# Editing a minibinder against an ankyrin repeat protein

The target is an ankyrin repeat protein from Pentapetalae.

Target sequence: MTEDFAQSILKIGEGRTGLALEILRLKPSLGKKLNLDDLSPLHLALGNGHTNTVRRLVKHDSDLIRIPGREGITLLHYAVEKEDIDLLIYFLIVCPSSINDWTVRDETAVHIAVRNSF

Starting binder sequence: DELEELEEELIEEMLEDLIELLEAQGFTEEQAREMIENPEEYEERYPEAVYDIREYLRDRRLVRALFRALRRRRQ

The two are predicted to dock like this:
């Protein structure tokens, strides 16, 4: 991964929404790249608590919800695992197809929700 | 009931998106709704449309399962 690449990923993960939107407008493929820990820029932004930045970015490009990160975890899987119901529903409104995505442990969002209900 | 409203909103949005997709394929809204209710009657003639309909039906089933699980957790 080039240094320019890593810097762009870090900038998106820092939660500056306007900058993140501009980076993805100029080079959309950056939203789909994983860092050395197998995390996309949006996985990093969510992990850093920048939920509003993530909402704005996926509204711009809904396919970003379906990018698998570490262990095949997408943003939808992350939202259900963290039990963030508002974010989960927002992601499903934006990208309903993500309900079909599987992690490497053979779990969809439904499987995670059922497991969490015990 | 907050979860019920959100579930209904999501399913309605998914249905509206499907109808728009079918209209882009050349069907009227009325034809689209008929096909959604009876997809097997159109499978041979319109396999692309029926594939999209069946994908929606599978997604809808999973969304309902998700909300059922969410409601159990809240109990």
């Amino acid at each position: 991964m080039t240094e320019d690449f890593a810097q762009s990923i870090l900038k998106i993960g820092e939660g500056r929404t306007g900058l993140a939107l501009e980076i993805l407008r100029l080079k959309p493929s950056l939203g789909k790249k994983l860092n050395l820990d197998d995390l996309s820029p949006l996985h990093l932004a969510l992990g850093n608590g920048h939920t509003n930045t993530v909402r704005r970015l996926v509204k711009h490009d809904s396919d970003l919800i379906r990018i698998p990160g570490r262990e095949g975890i997408t943003l939808l899987h992350y939202a259900v695992e963290k039990e963030d119901i508002d974010l989960l529903i927002y992601f499903l409104i934006v990208c309903p197809s993500s309900i079909n995505d599987w992690t490497v442990r053979d779990e969809t969002a439904v499987h995670i929700a059922v497991r969490n209900s015990f | 009931d907050e979860l019920e409203e959100l579930e209904e909103e999501l399913i309605e949005e998914m249905l509206e998106d499907l109808i728009e997709l079918l209209e882009a394929q050349g069907f009227t809204e009325e034809q689209a709704r008929e096909m959604i209710e009876n997809p097997e009657e159109y499978e041979e003639r319109y396999p692309e449309a029926v594939y999209d309909i069946r994908e929606y039906l599978r997604d809808r089933r999973l969304v309902r399962a998700l909300f059922r699980a969410l409601r159990r957790r809240r109990q």

All structures and binding changes here are computed predictions, not measurements.

## Design 1

The starting binder is the first reference, the best design so far. What follows from leucine in place of its Glu9, isoleucine in place of Leu62 and tryptophan in place of Ala65? Leu62 rests against target Ile99 and Val110, while Glu9 grazes target Ile93 and Ala65 grazes Val110.

The design is predicted to bind much worse and cannot be placed reliably on the target. Tryptophan may crowd Val110, but no edit is isolated. The reference stays.

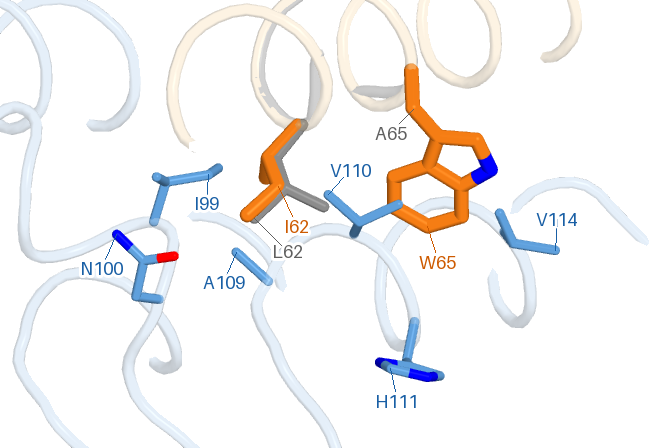
Binder edits Leu62 to isoleucine and Ala65 to tryptophan, overlaid on the earlier pose near target Ile99 and Val110, with old side chains gray, new ones orange and target residues blue. Here and below, any dashes link polar atoms that lie close in one sampled model; the text follows the consensus of the predictions, so the two can differ.

## Design 2

How does the binder fare with tyrosine in place of both Leu10 and Arg58, and alanine in place of Leu66? Leu10 meets target Leu92 and Ile93, Arg58 hydrogen-bonds to target Asn100, and Leu66 lies against target Leu88, Ile99 and Val110.

Much worse binding is predicted, with no dependable arrangement of the complex. Disturbing hydrophobic packing and a hydrogen bond together probably costs too much. The edits are dropped.

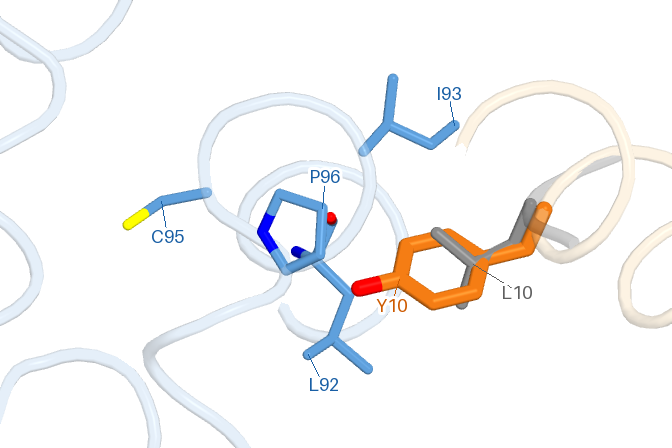
Binder Leu10 to tyrosine, overlaid on the earlier pose beside target Leu92, Ile93 and Pro96.

## Design 3

Binder Leu6 touches target Ile89, Arg58 bonds to target Asn100, and Arg73 touches target Ser117 and forms a salt bridge with Glu83. What about valine in place of Leu6, lysine in place of Arg58 and phenylalanine in place of Arg73?

This combination is predicted to bind far worse, and its position is uncertain. The shorter valine and lysine may miss their partners, though any edit could be responsible. None is kept.

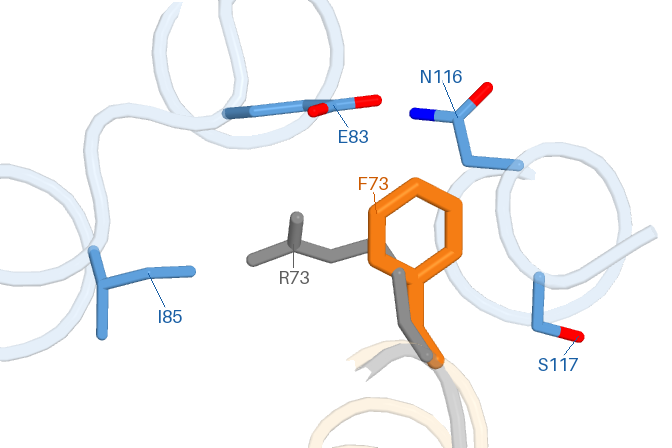
Binder Arg73 to phenylalanine, overlaid on the earlier pose near target Glu83 and Ser117.

## Design 4

What happens with leucine in place of binder Met14, tyrosine in place of Leu66 and histidine in place of Arg72? On the target, Met14 contacts Pro96, Leu66 contacts Leu88, Ile99 and Val110, and Arg72 skims Phe118.

Predicted binding is much worse, and no trustworthy complex emerges. Tyrosine may be too bulky and polar for Leu66's hydrophobic surroundings, but its effect is not isolated. The reference stands.

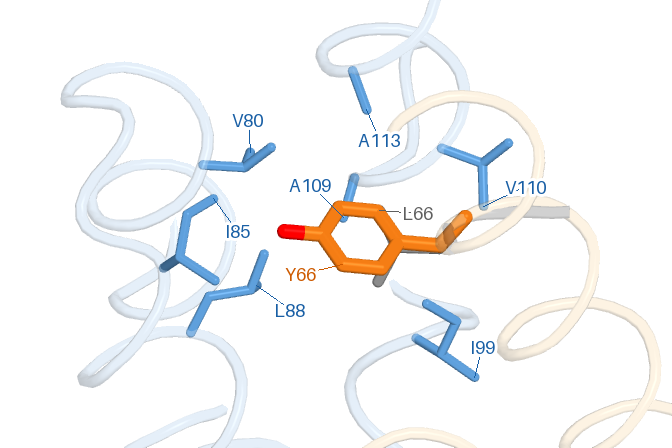
Binder Leu66 to tyrosine, overlaid on the earlier pose among target Val80, Leu88, Ile99 and Val110.

## Design 5

Binder Arg74, near the end of helix 4, makes no lasting contact with the target. What does tryptophan in place of Arg74 do?

The design is predicted to bind worse and is set aside. Tryptophan reaches target Ile85, but an added contact need not be a benefit, and this one leaves the decline unexplained.

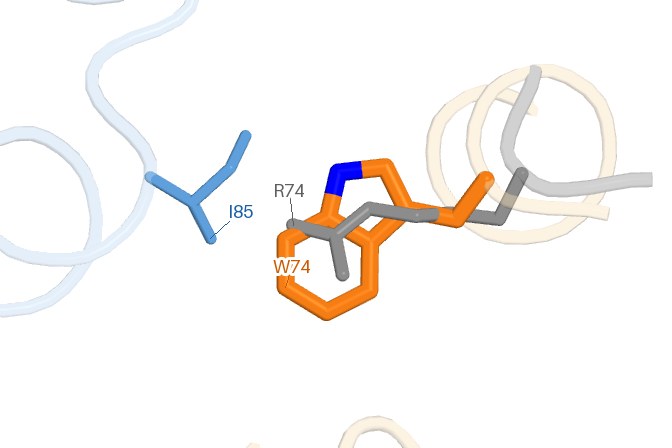
Binder Arg74 to tryptophan, with target Ile85.

## Design 6

Does asparagine in place of binder Asp17 matter? This helix 1 aspartate has no consistent partner on the target.

Predicted binding is about the same, so the reference stays. Asparagine finds no partner either, and removing the charge appears to matter little in this setting.

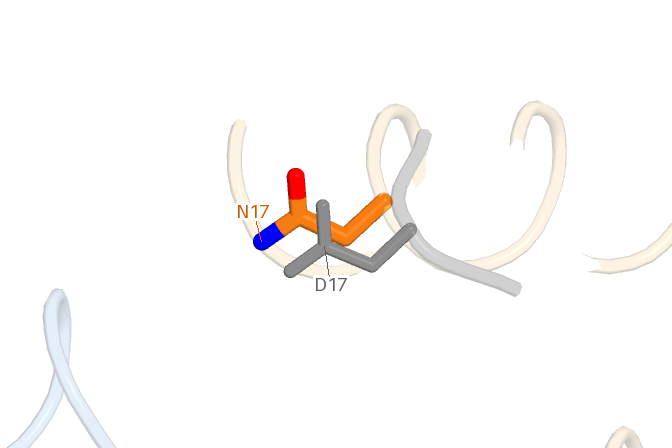
Binder Asp17 to asparagine, with no target residue close enough to draw.

## Design 7

Binder Val63, in helix 4, only brushes target Ile99. What is the effect of threonine in place of Val63?

The binder is predicted to bind much worse, with no reliable placement, and the edit is dropped. Threonine resembles valine in shape but swaps a methyl for a hydroxyl, which may be costly to bury beside a hydrophobic surface.

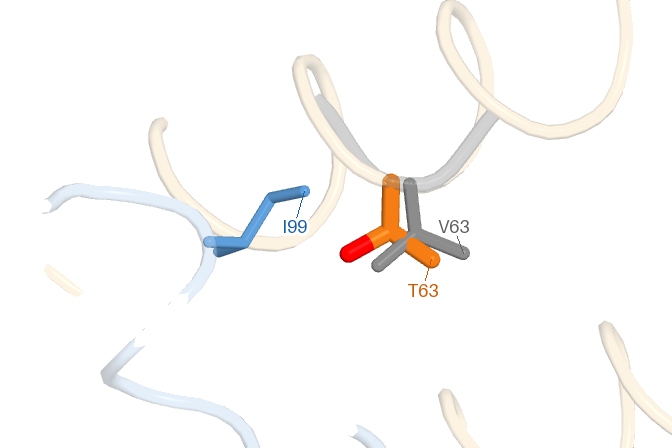
Binder Val63 to threonine, with target Ile99.

## Design 8

What comes of phenylalanine in place of binder Leu18, a helix 1 residue that does not regularly reach the target?

The design is predicted to bind better and becomes the reference. Phenylalanine also stays off the target, but binder Glu13 now rests against target Ile93. The ring may act indirectly, adjusting how helix 1 sits.

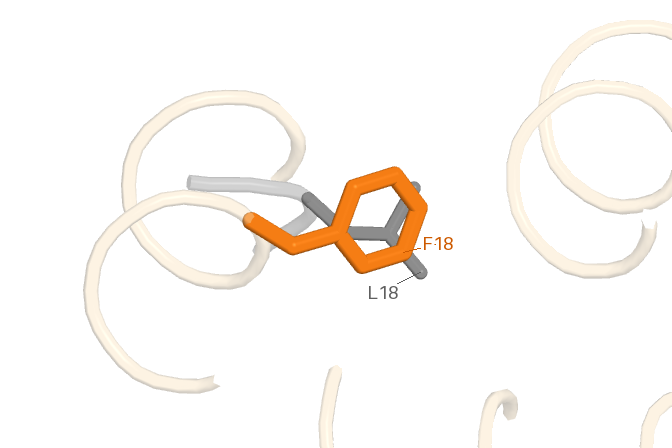
Binder Leu18 to phenylalanine, with no target residue within drawing range.

## Design 9

Binder Leu6 lies against target Ile89. How does glutamine in place of Leu6 compare?

Better binding is predicted, and the edit is carried forward. Glutamine keeps the Ile89 contact and adds a hydrogen bond to target Asp86. It likely suits this border of the hydrophobic patch by offering both a carbon stem and a polar tip.

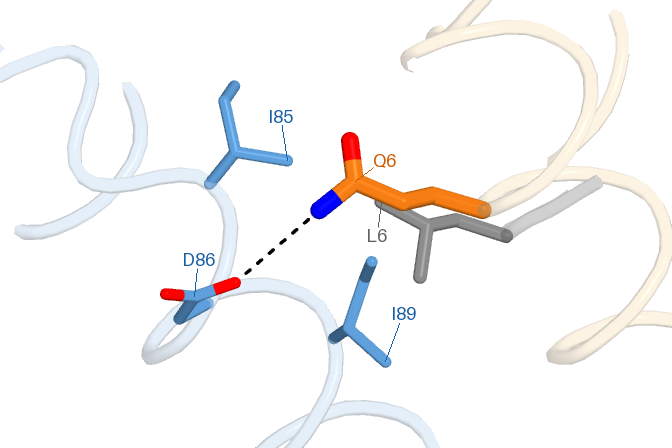
Binder Leu6 to glutamine, with target Ile85, Asp86 and Ile89.

## Design 10

What changes with phenylalanine in place of binder Glu13, which now touches target Ile93?

This design is predicted to bind worse and is not kept. The ring still meets Ile93, and binder Leu66 picks up target Ile99, but binder Leu3 loses target Ile85. The added bulk may tilt helix 1 away at its beginning.

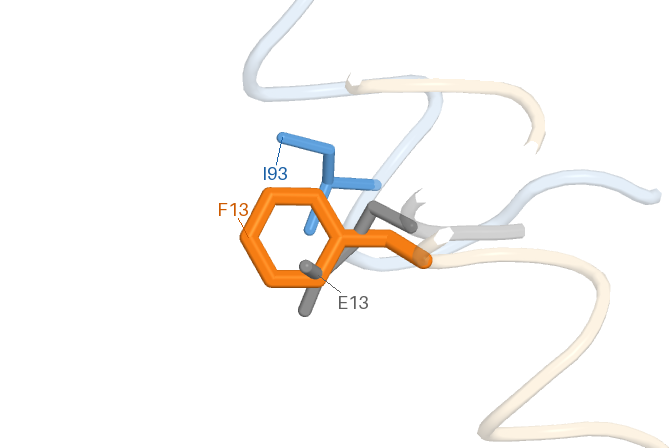
Binder Glu13 to phenylalanine, with target Ile93.

## Design 11

What results from arginine in place of binder Ala24, asparagine in place of Asp59 and alanine in place of Arg73? Ala24 is off the interface. Asp59 touches target Ile99 and hydrogen-bonds to Asn100. Arg73 lies along target Glu83, Asn116 and Ser117, with a salt bridge to Glu83 and a hydrogen bond to the Asn116 backbone.

Together they are predicted to bind better, giving a new reference. Binder Arg24 stays off the target, Asn59 keeps the aspartate's contacts, Ala73 retains only target Ser117, and Leu66 gains target Val80. The salt bridge appears dispensable here, though no single edit can be credited.

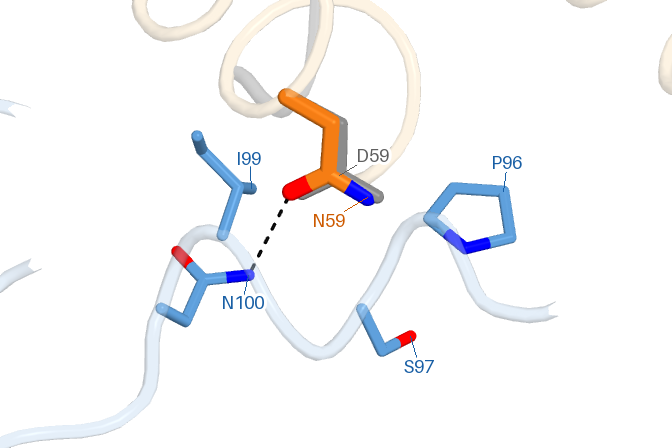
Binder Asp59 to asparagine, with target Pro96, Ile99 and Asn100.

## Design 12

Binder Ile53, in helix 4, has no persistent contact with the target. Does alanine in place of Ile53 make a difference?

Far worse binding is predicted, and the reference stands. Alanine makes no contact either, yet binder Leu3 loses target Ile85 and binder Leu66 loses target Val80. Isoleucine may brace the binder's own fold, keeping its binding helices aligned.

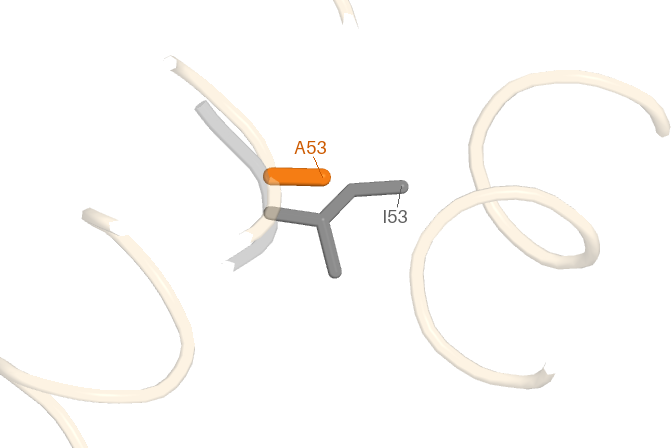
Binder Ile53 to alanine, with no target residue near enough to show.

## Design 13

In the current reference, binder Asp17 grazes target Ile93. What does asparagine in place of Asp17 do in this setting?

Now the edit is predicted to bind better, and it joins the reference. Asparagine touches Ile93 just as lightly, so the contacts do not explain the gain. Perhaps losing the charge helps only once the residue sits near that hydrophobic side chain.

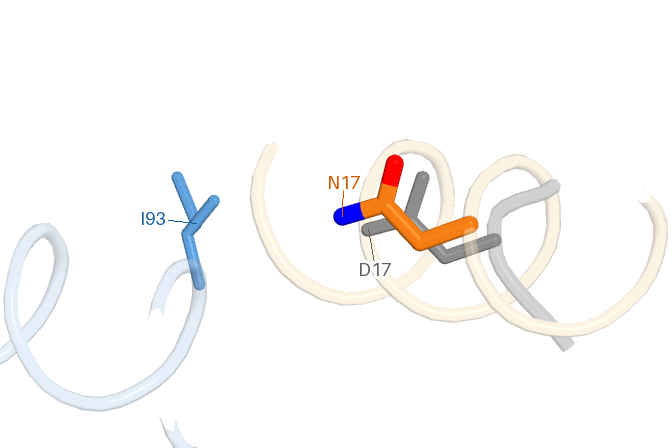
Binder Asp17 to asparagine, with target Ile93.

## Design 14

Binder Leu10 nestles against target Ile89, Leu92 and Ile93. What happens with glutamate in place of Leu10?

The design is predicted to bind much worse, with no convincing placement, and is discarded. A carboxylate here would probably give up its water without finding a polar partner.

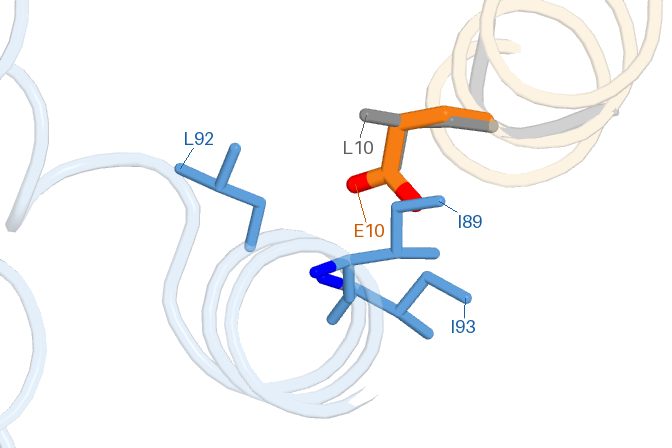
Binder Leu10 to glutamate, overlaid on the earlier pose beside target Ile89, Leu92 and Ile93.

## Design 15

And glutamate in place of binder Leu15, a helix 1 residue with no regular target partner?

Predicted binding is essentially unchanged, and the edit is not adopted. Glutamate also stays clear of the target, where its charge can presumably remain in water.

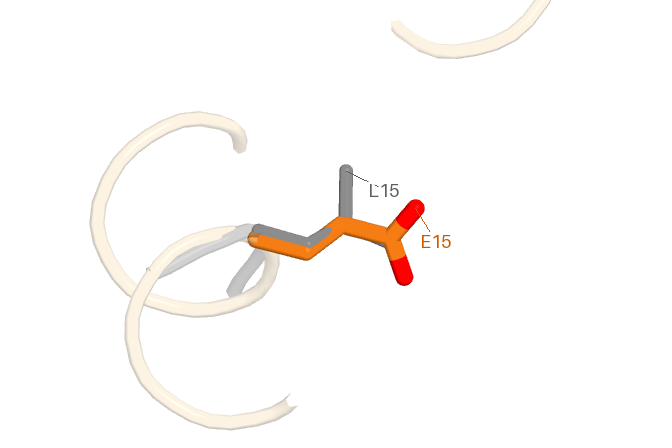
Binder Leu15 to glutamate, with no target residue close enough to appear.

## Design 16

How does the binder do with valine in place of each of Leu10, Glu13 and Leu66? On the target, Leu10 meets Ile89, Leu92 and Ile93, Glu13 meets Ile93, and Leu66 meets Val80, Leu88 and Val110.

It is predicted to bind worse, so the reference stays. Binder Val10 loses target Ile93, which Val13 still touches, and Val66 trades target Val80 and Leu88 for Ala109. Binder Val63 and Ala65 gain target Ile99 and Val110 respectively, but Gln6 loses its bond to target Asp86. Shorter side chains probably make the binder settle differently, though their separate effects are unknown.

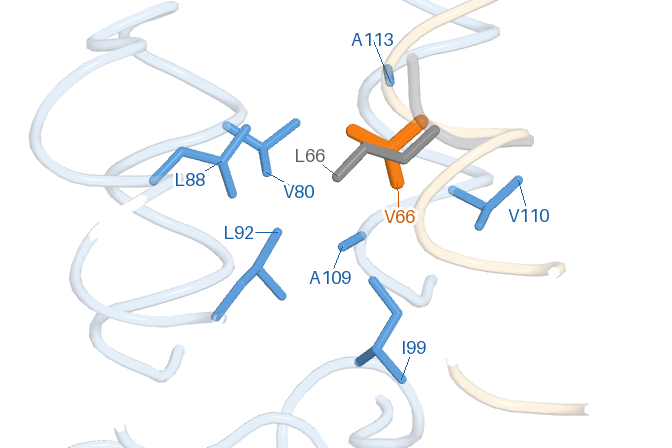
Binder Leu66 to valine, among target Val80, Leu88, Ala109 and Val110.

## Design 17

What about lysine in place of binder Leu10, against target Ile89, Leu92 and Ile93?

Binding is predicted to be far worse, the complex is poorly defined, and leucine is retained. Taken with glutamate, this suggests that the patch tolerates neither sign of charge.

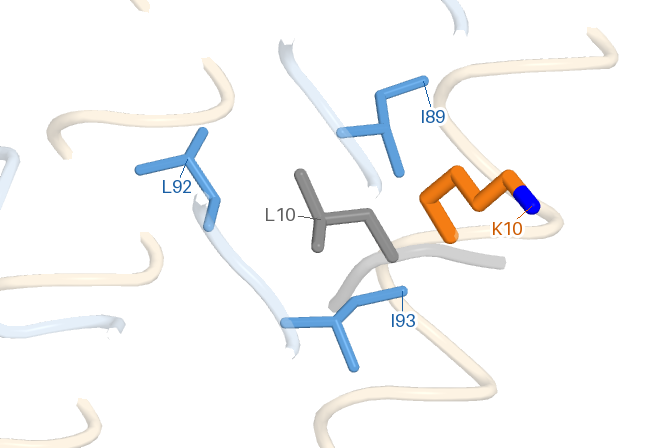
Binder Leu10 to lysine, overlaid on the earlier pose near target Ile89, Leu92 and Ile93.

## Design 18

Binder Leu62 leans on target Ile99. What does arginine in place of Leu62 bring?

The design is predicted to bind about equally well, and the reference is unchanged. Arginine keeps Ile99 and hydrogen-bonds to target Asn100, while binder Val63 also meets Ile99. Its flexible stem probably stands in for leucine, with the new bond giving no net gain.

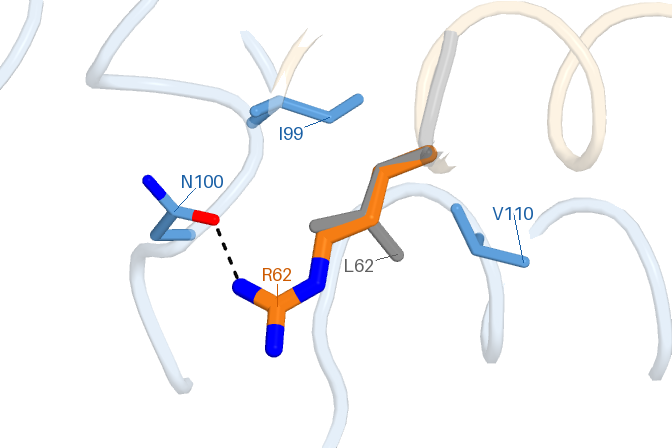
Binder Leu62 to arginine, with target Ile99, Asn100 and Val110.

## Design 19

How does phenylalanine in place of binder Leu62 fare beside the same target Ile99?

Worse binding is predicted, and the edit is dropped. The Ile99 contact remains, so the cause is unclear. A rigid ring may fit less easily than leucine or arginine.

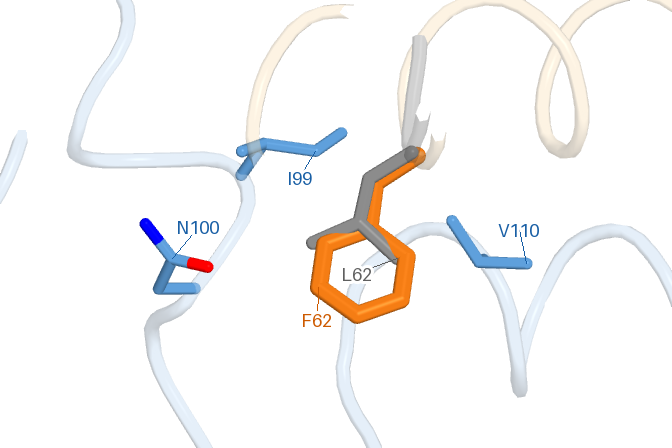
Binder Leu62 to phenylalanine, with target Ile99, Asn100 and Val110.

## What the target wants

The best design overall is design 13, which carries Gln6, Asn17, Phe18, Arg24, Asn59 and Ala73. It is predicted to bind far better than the starting binder, with a confidently modelled interface.

Final binder sequence: DELEEQEEELIEEMLENFIELLERQGFTEEQAREMIENPEEYEERYPEAVYDIREYLRNRRLVRALFRALRRARQ

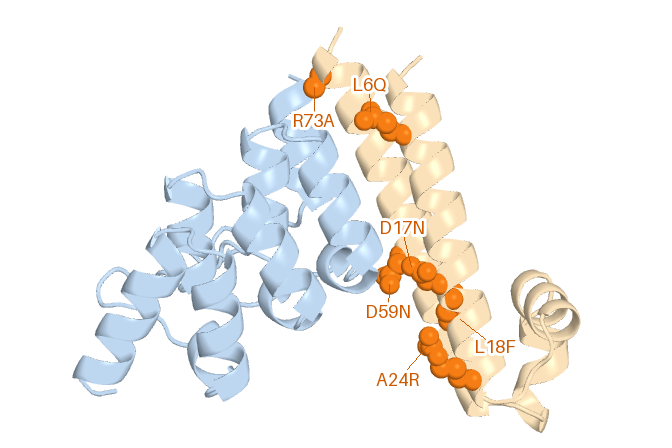
The final complex, with the target pale blue, the binder pale orange and side chains that differ from the start as orange spheres.

The predictions favor aliphatic side chains from binder helices 1 and 4 over the target's hydrophobic helical surface. Leu10 covers target Ile89, Leu92 and Ile93, Val63 meets target Leu92, and Leu66 covers target Val80, Leu88 and Val110, although Leu66 is only tested alongside other edits. Around them, binder Leu3 and Leu70 contact target Ile85, Phe67 contacts target Ile89, and Ala69 contacts target Ala113 and Val114.

At the margins, the predictions favor polar groups with partners: binder Gln6 for target Asp86, and binder Arg58 and Asn59 for target Asn100. Binder position 62 accepts leucine or arginine against target Ile99, and alanine suffices at 73. Away from the interface, Ile53 and Phe18 are favored, probably as support for the fold.

The predictions argue against charge at binder position 10, a hydroxyl at 63, trimming Ile53 to alanine, and the large aromatic rings tried at 13, 62 and 74.